A binder for this site on a tail fiber domain-containing protein from Enterobacterales had to accommodate two kinds of chemistry at once. The target's strands presented aromatic and aliphatic side chains that favor burial, while the adjoining loops carried charged and polar groups that are costly to take out of water without a partner.

The target sequence was: IRQEHADRHYFVGGLGNSQFGFYMINKSRTANGTDANAYLQNDGTWVCGGNGSFNDVYIRSDRRSKRNIRKIERALDKLDRIEGVLYEIQVCDRYEQSGGLIAQDVQNVQPELVTVDHNDQSGEPRLRLNYNGVIGMLVEAVKELR

The starting design, a 93-residue minibinder, was: GALSAEEREEIDVERARLLIVVRFGFPNGVDAVPPLPGGPSPKELVAEAKRVIAEYDALMAAGDDSPAAQARLRELKQEMAALEEQLQRLLNQ

Structure prediction before any mutation:
Amino acid sequence: IRQEHADRHYFVGGLGNSQFGFYMINKSRTANGTDANAYLQNDGTWVCGGNGSFNDVYIRSDRRSKRNIRKIERALDKLDRIEGVLYEIQVCDRYEQSGGLIAQDVQNVQPELVTVDHNDQSGEPRLRLNYNGVIGMLVEAVKELR
Amino acid sequence: GALSAEEREEIDVERARLLIVVRFGFPNGVDAVPPLPGGPSPKELVAEAKRVIAEYDALMAAGDDSPAAQARLRELKQEMAALEEQLQRLLNQ
């Protein structure tokens, strides 16, 4: 069921041969919102243009779903080459306070944890970082400190 | 002028349809999409779509209700629809 709004157009459906999604577009005469999207890619990946907000997140991690398992080596040395930082991050047309790691820095020491995000609205690919892998690196680093 | 409220809404819907394609339709970048046979490049089509949307937005911000402005809005509807169709053909290759 479509819900109309004086300030927004709402669309649900396919876009090309690779997306099925939700698209909110501000009417040209309004200034009280930001265009927004969320969609399912044809490989099953869920993509959000904005932030996710969840009560909790469970990541599937059963051993039977994994292969080529190997330990992260020299974890302390790798951590010495990256910094935990605070920053403002761009969300649509605004910046929000955030923090974390810089994907390029992690790529230099553990490239397996970094992938290219082709879904960036800038029209240029951008890097994504798998923070679950960073947790693994921290586990090994703590063990090396002993 | 001559444009009804309903017709103005239809033009704004066409803008929104084109904007969706321009902003969200190229998840792997516009350069990853092959051009249509004998047609302009995808990058050129996106650039033209952005120019047309910007002209529409400027007319709407100016609030010009003259017959010339209304005639231009009708032309822009057709231009946006044609660009959307071409971009959708690119995305459906």

All structures and binding outcomes described here came from computation, and none was measured.

In the starting model, the binder's first helix lay across the strands. Its Ala16, Ile20 and Phe24 covered a patch formed by target Phe11, Leu15, Tyr23 and Ile25, and its Glu9 and Arg23 formed salt bridges with target Lys27 and Asp35. Each variant was made from, and compared with, the best design so far, termed the parent sequence.

With Glu9Asp + Asp12Tyr + Arg15Glu in place, the binder was predicted to roughly match the parent sequence. Shortening position 9 in the first helix broke the salt bridge to target Lys27, but Glu15 took it over. Tyr12 gave up the aspartate's hydrogen bonds to target Ser28, kept a bond to His9 and reached the Arg8 backbone. These exchanges may have cancelled out, and the mutations were not retained.

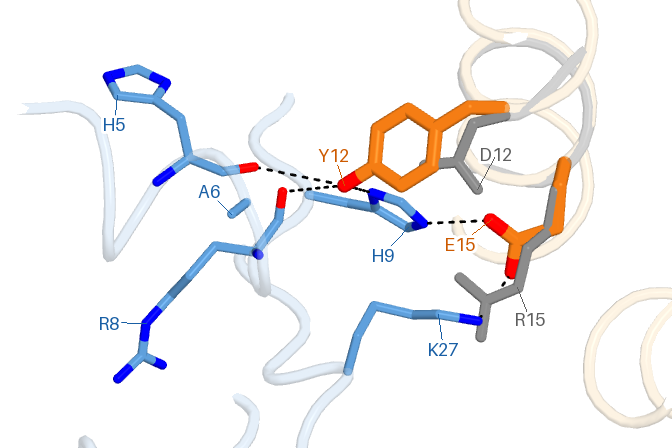
Asp12Tyr and Arg15Glu near target Arg8, His9 and Lys27, with the old binder laid onto the new pose; close-ups show old side chains in gray, new ones in orange and target residues in blue. These views use one predicted model apiece and draw its polar contacts as dashes; the discussion ignores those that don't recur across predictions.

The computed effect of Asp12Glu + Phe24Met was a reduction in target engagement. Binder Asp12 had hydrogen-bonded to target His9 and Ser28, and Phe24 had rested against Tyr23 and Asn37. The variant yielded no reliable pose, so the effects of lengthening the acid and removing the ring could not be separated.

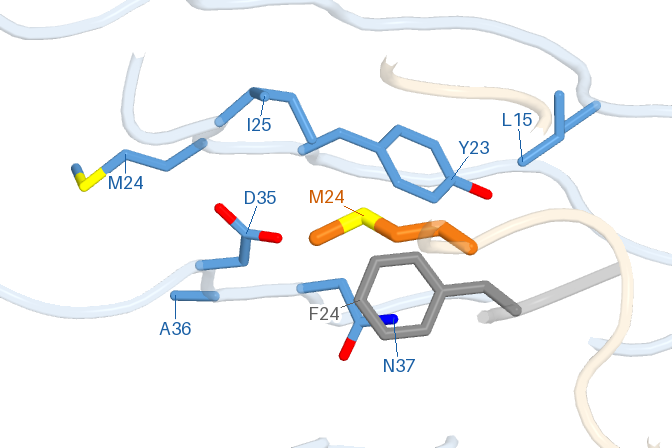
Phe24Met with target Leu15, Tyr23, Ile25 and Asn37.

When Glu9Asn + Asp12Leu + Arg15Thr was introduced, binding was expected to be poorer. These mutations stripped the charges from a stretch of helix that had made polar contacts with target His9, Asn26, Lys27 and Ser28. Losing that complementarity was a plausible cause, although the complex could not be modelled with confidence.

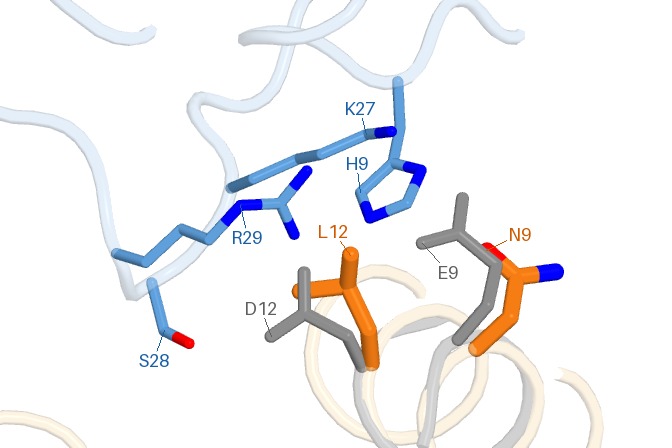
Asp12Leu and Glu9Asn near target His9, Lys27, Ser28 and Arg29, with the variant laid onto the earlier design's pose.

With Phe24Tyr, the binder was predicted to outperform the parent sequence. The ring, near the end of the first helix, stayed against target Tyr23 and Asn37 and now touched Tyr39. The residue also gained hydrogen bonds to target Asn37 and, through its backbone, Asn119. Tyrosine probably suited this border between aromatic and polar surface because it adds a hydroxyl without sacrificing the ring. This variant became the parent sequence.

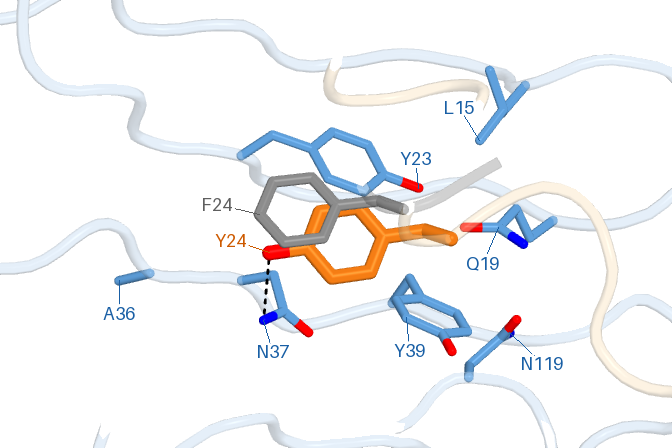
Phe24Tyr among target Gln19, Tyr23, Asn37, Tyr39 and Asn119.

The effect of Asp12Tyr + Asp57Glu + Gln88Glu was a large drop in predicted engagement. Binder Asp57 in the second helix and Gln88 in the third had only grazed the target, which made the loss of Asp12 the likeliest cause. However, no dependable pose emerged, and Tyr12 had been tolerated earlier alongside different mutations.

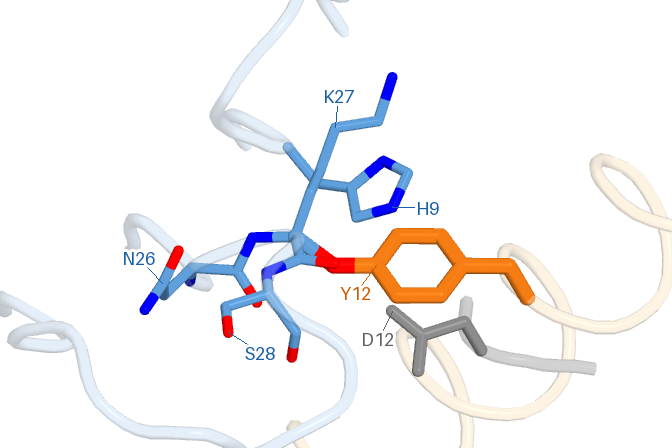
Asp12Tyr beside target His9, Asn26, Lys27 and Ser28.

When Asp12Trp was made alone, binding was expected to be far poorer. The indole lay against target Arg8, His9, Ile25 and Lys27 but reproduced none of the aspartate's hydrogen bonds, and binder Ala16, Arg17 and Val21 lost contacts with the nonpolar patch. Added packing apparently could not replace polar anchoring here. The tolerated Tyr12 variant, by contrast, had preserved a hydrogen bond to target His9.

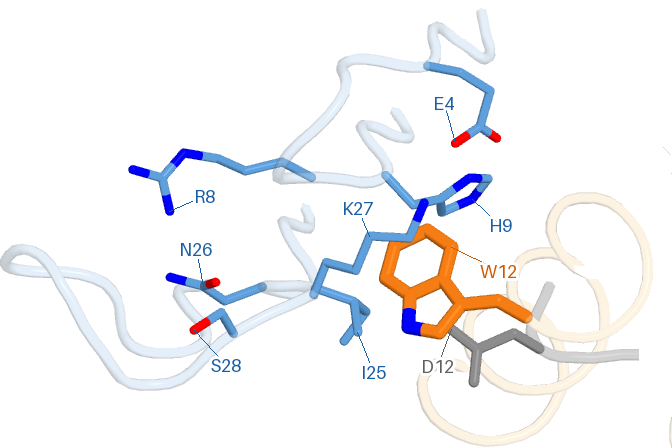
Asp12Trp with target Arg8, His9, Ile25, Lys27 and Ser28.

Carrying Asp12Glu + Gly25Gln, the binder was predicted to fall far short of the parent sequence. Binder Gly25, at the end of the first helix, had sat close to target Leu15, Ser18, Gln19 and Asn119, where glutamine may have lacked room. Without a trustworthy pose, this could not be distinguished from the effect of lengthening Asp12.

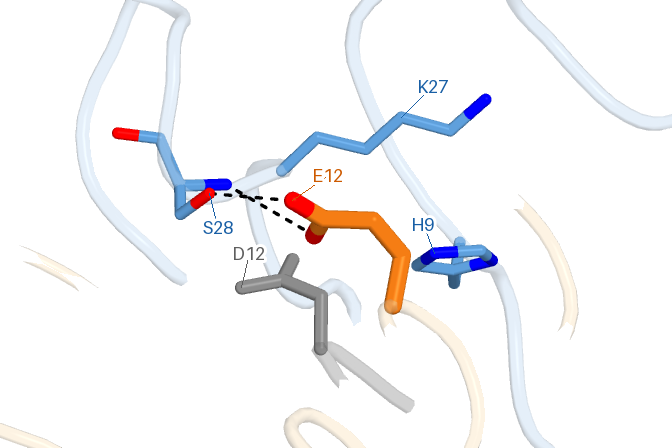
Asp12Glu near target His9, Lys27 and Ser28.

Leu91Ile left computed engagement comparable to that of the parent sequence. In the binder's third helix, either isomer packed against target Leu15 and Gly16 and formed a main-chain hydrogen bond with Asn17, suggesting little sensitivity to side-chain branching. Leucine was kept.

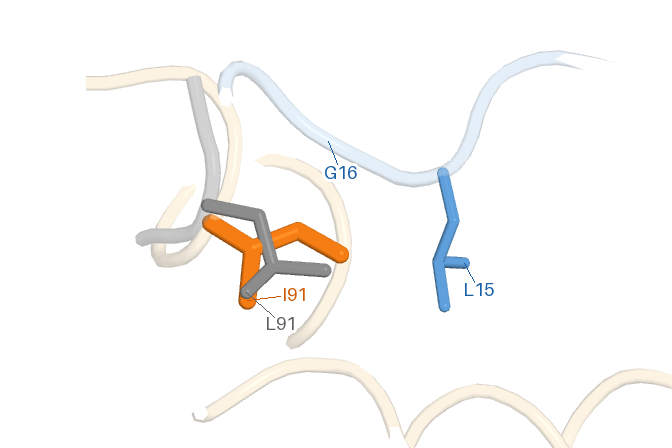
Leu91Ile next to target Leu15 and Gly16.

When Val13Arg + Val21Phe + Gln86Glu was introduced, binding was expected to be better. Arg13 in the first helix preserved the valine's packing on target His9 and Phe11 and added a hydrogen bond to the Tyr10 backbone, despite approaching the like charge of Arg2. Arginine's long aliphatic stem and polar tip are well suited to such a dual role. Phe21 offered target Leu15 a larger nonpolar surface, while position 86 made no persistent contact before or after. No mutation could be credited individually, and all three entered the parent sequence.

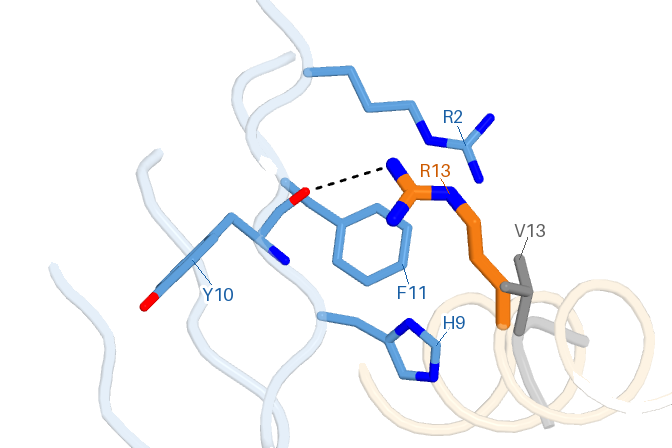
Val13Arg with target Arg2, His9, Tyr10 and Phe11.

With Glu9Ile + Ala16Ile + Phe26Tyr in place, the binder was predicted to underperform the parent sequence by a wide margin. Isoleucine could not maintain the salt bridges that Glu9 now made with target Lys27 and Arg29, and it added bulk where Ala16 fitted against His9, Phe11 and Ile25. Binder Phe26, in a loop, had been peripheral. No credible pose was available to test these explanations.

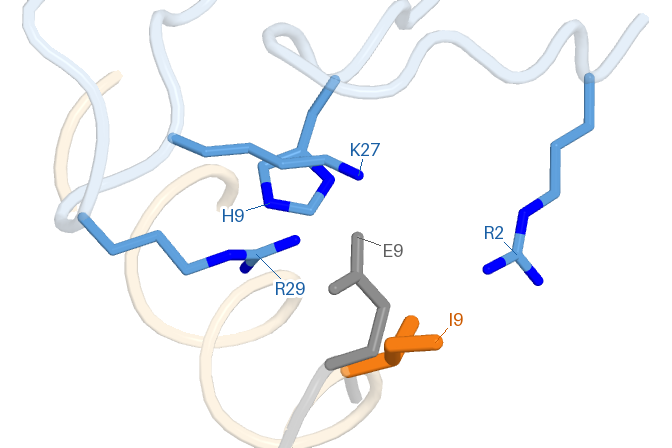
Glu9Ile near target Lys27 and Arg29, with the variant laid onto the earlier design's pose.

The computed effect of Arg8Leu + Glu9Asp was improved engagement. Binder Arg8 had made no stable contact, and Leu8 only brushed target Arg29. Asp9 kept the salt bridge to target Lys27 but lost that to Arg29 and approached the like-charged Glu4, so the local contacts did not explain the gain. Removing a positive charge near a basic loop may have helped, as may new hydrogen bonds from binder Met60 and Gln88 to target Arg29 and Gly16, respectively. Both mutations were carried forward.

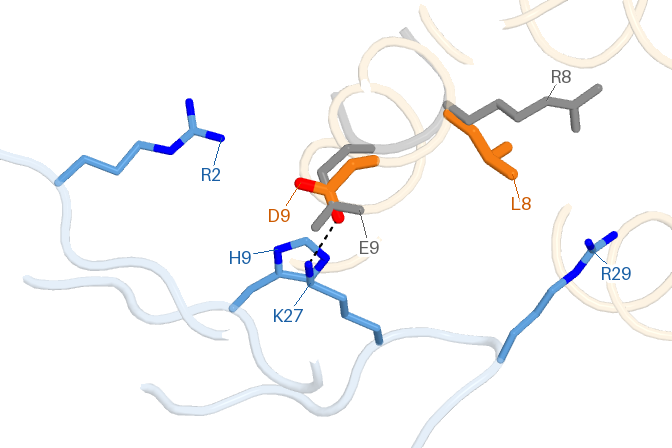
Glu9Asp and Arg8Leu near target Arg2, His9, Lys27 and Arg29.

When Leu8Phe + Arg13Ile + Ala16Phe was made, binding was expected to be much poorer. Isoleucine could not supply the Arg13 side chain's polar tip near the target Tyr10 backbone, and a ring at position 16 may have crowded target Phe11 and Ile25. Position 8 had been marginal to the interface. The pose was too uncertain to apportion the loss.

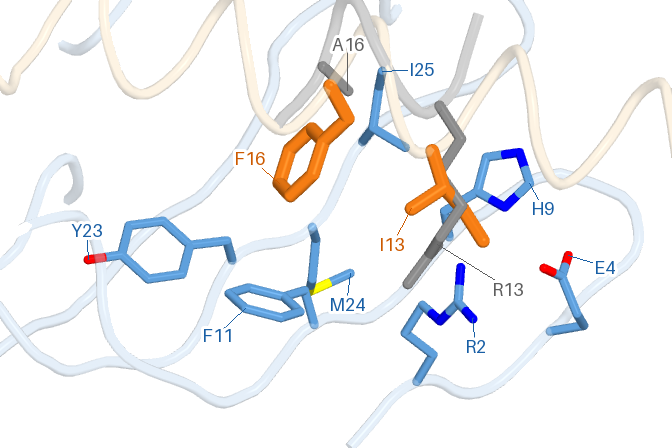
Ala16Phe and Arg13Ile with target Arg2, His9, Phe11 and Ile25.

With Ala16Met + Asn28Tyr + Leu59Glu, the binder was predicted to perform far below the parent sequence, and no convincing pose was found. Binder Asn28 and Leu59 had only skimmed target His118 and Arg29, whereas Ala16 was central. The results with isoleucine, phenylalanine and methionine all suggested little spare room at position 16, though none was tested alone.

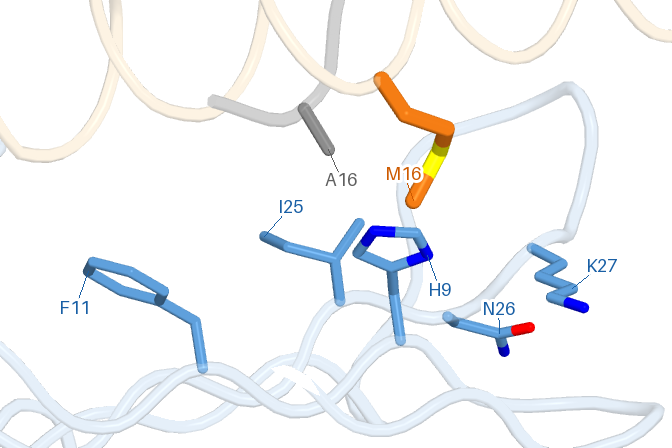
Ala16Met facing target His9, Phe11 and Ile25.

Asp12Glu + Arg13Phe + Gly25Ala sharply reduced computed engagement. Glu12 still hydrogen-bonded to target Ser28 but no longer to His9, and Phe13 lost both the bond to the Tyr10 backbone and the packing on Phe11. Ala25 kept the glycine's backbone bond to target Ser18 and touched Leu15. The weakened anchoring along the His9 strand was therefore the more likely cause.

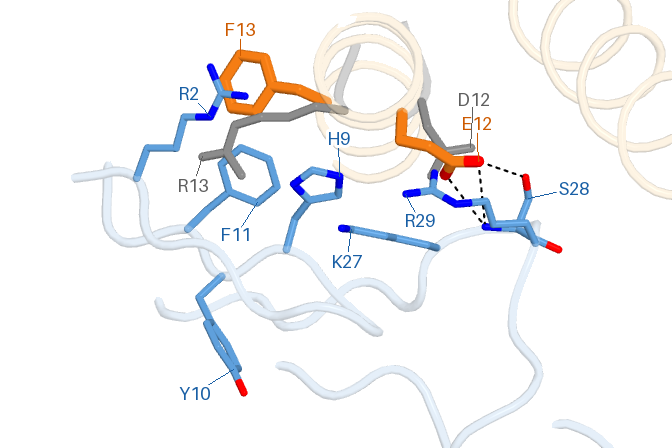
Asp12Glu and Arg13Phe with target His9, Tyr10, Phe11 and Ser28.

When Arg13Tyr + Arg23Glu + Met60Glu was introduced, binding was expected to be far poorer. Tyr13 touched only target Arg2, the charge reversal at position 23 abolished the salt bridge with target Asp35, and Glu60 in the second helix lost the methionine's hold on target Ser28 and Arg29. The whole binder shifted, and its Asp9 and Asp12 lost their bonds to target Lys27 and His9, so the damage could not be traced to one mutation.

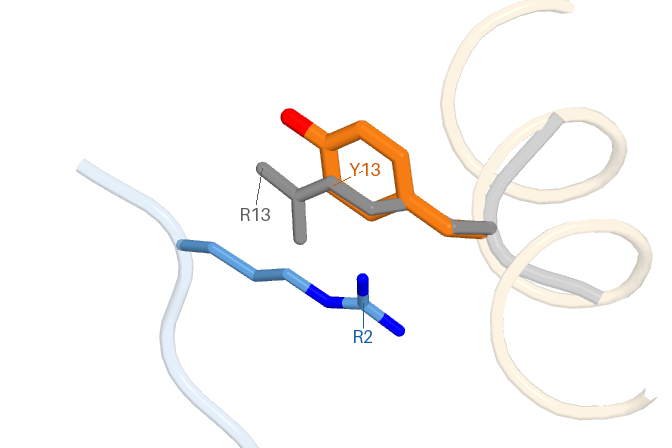
Arg13Tyr beside target Arg2, with the old binder laid onto the new pose.

With Arg17Ala + Tyr56Phe in place, the binder was predicted to underperform the parent sequence. Ala17 still touched target Phe11 but lacked the arginine's hydrogen bond to the Gly14 backbone, and binder Glu10 and Arg13 lost contact with target Arg2. Position 56 only grazed target Ser28 in either form, which pointed to the truncated arginine without proving it responsible.

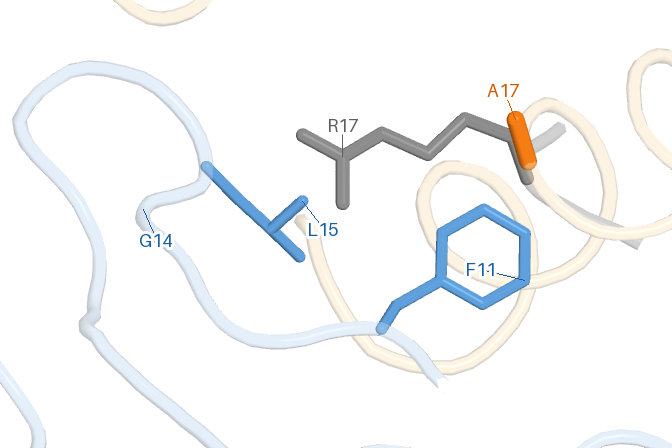
Arg17Ala near target Phe11, Gly14 and Leu15.

The best design overall thus carried Arg8Leu + Glu9Asp + Val13Arg + Val21Phe + Phe24Tyr + Gln86Glu. It had a confidently modelled interface and was predicted to bind far better than the starting design.

Its sequence was: GALSAEELDEIDRERARLLIFVRYGFPNGVDAVPPLPGGPSPKELVAEAKRVIAEYDALMAAGDDSPAAQARLRELKQEMAALEEELQRLLNQ

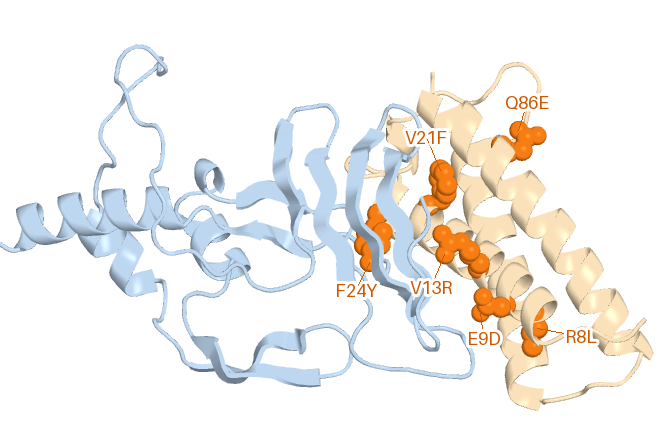
The whole final complex, with the target in pale blue, the binder in pale orange and side chains that differ from the start as orange spheres.

Taken together, the predictions favored a helix with a close-fitting nonpolar center and polar anchors around it. At the center, small Ala16 and hydrophobic Ile20 and Phe21 covered target Phe11, Leu15, Tyr23 and Ile25. Beside them, position 24 favored tyrosine, able to pack and to hydrogen-bond to target Asn37, the only improvement isolated by a single mutation. The favored anchors were a short acid at position 12 for target His9 and Ser28, acids at 9 and 10 for target Lys27 and Arg2, arginines at 13 and 17 for the target backbone, and Arg23 for target Asp35. Binder Met60 and an aliphatic residue at 91 supported the edges. The predictions disfavored tryptophan at position 12 and, on the weaker evidence of combined mutations, glutamate or leucine at 12, enlargement of Ala16 or Gly25, isoleucine or aromatic residues at 13, and removal of the charges that paired with the target's loops.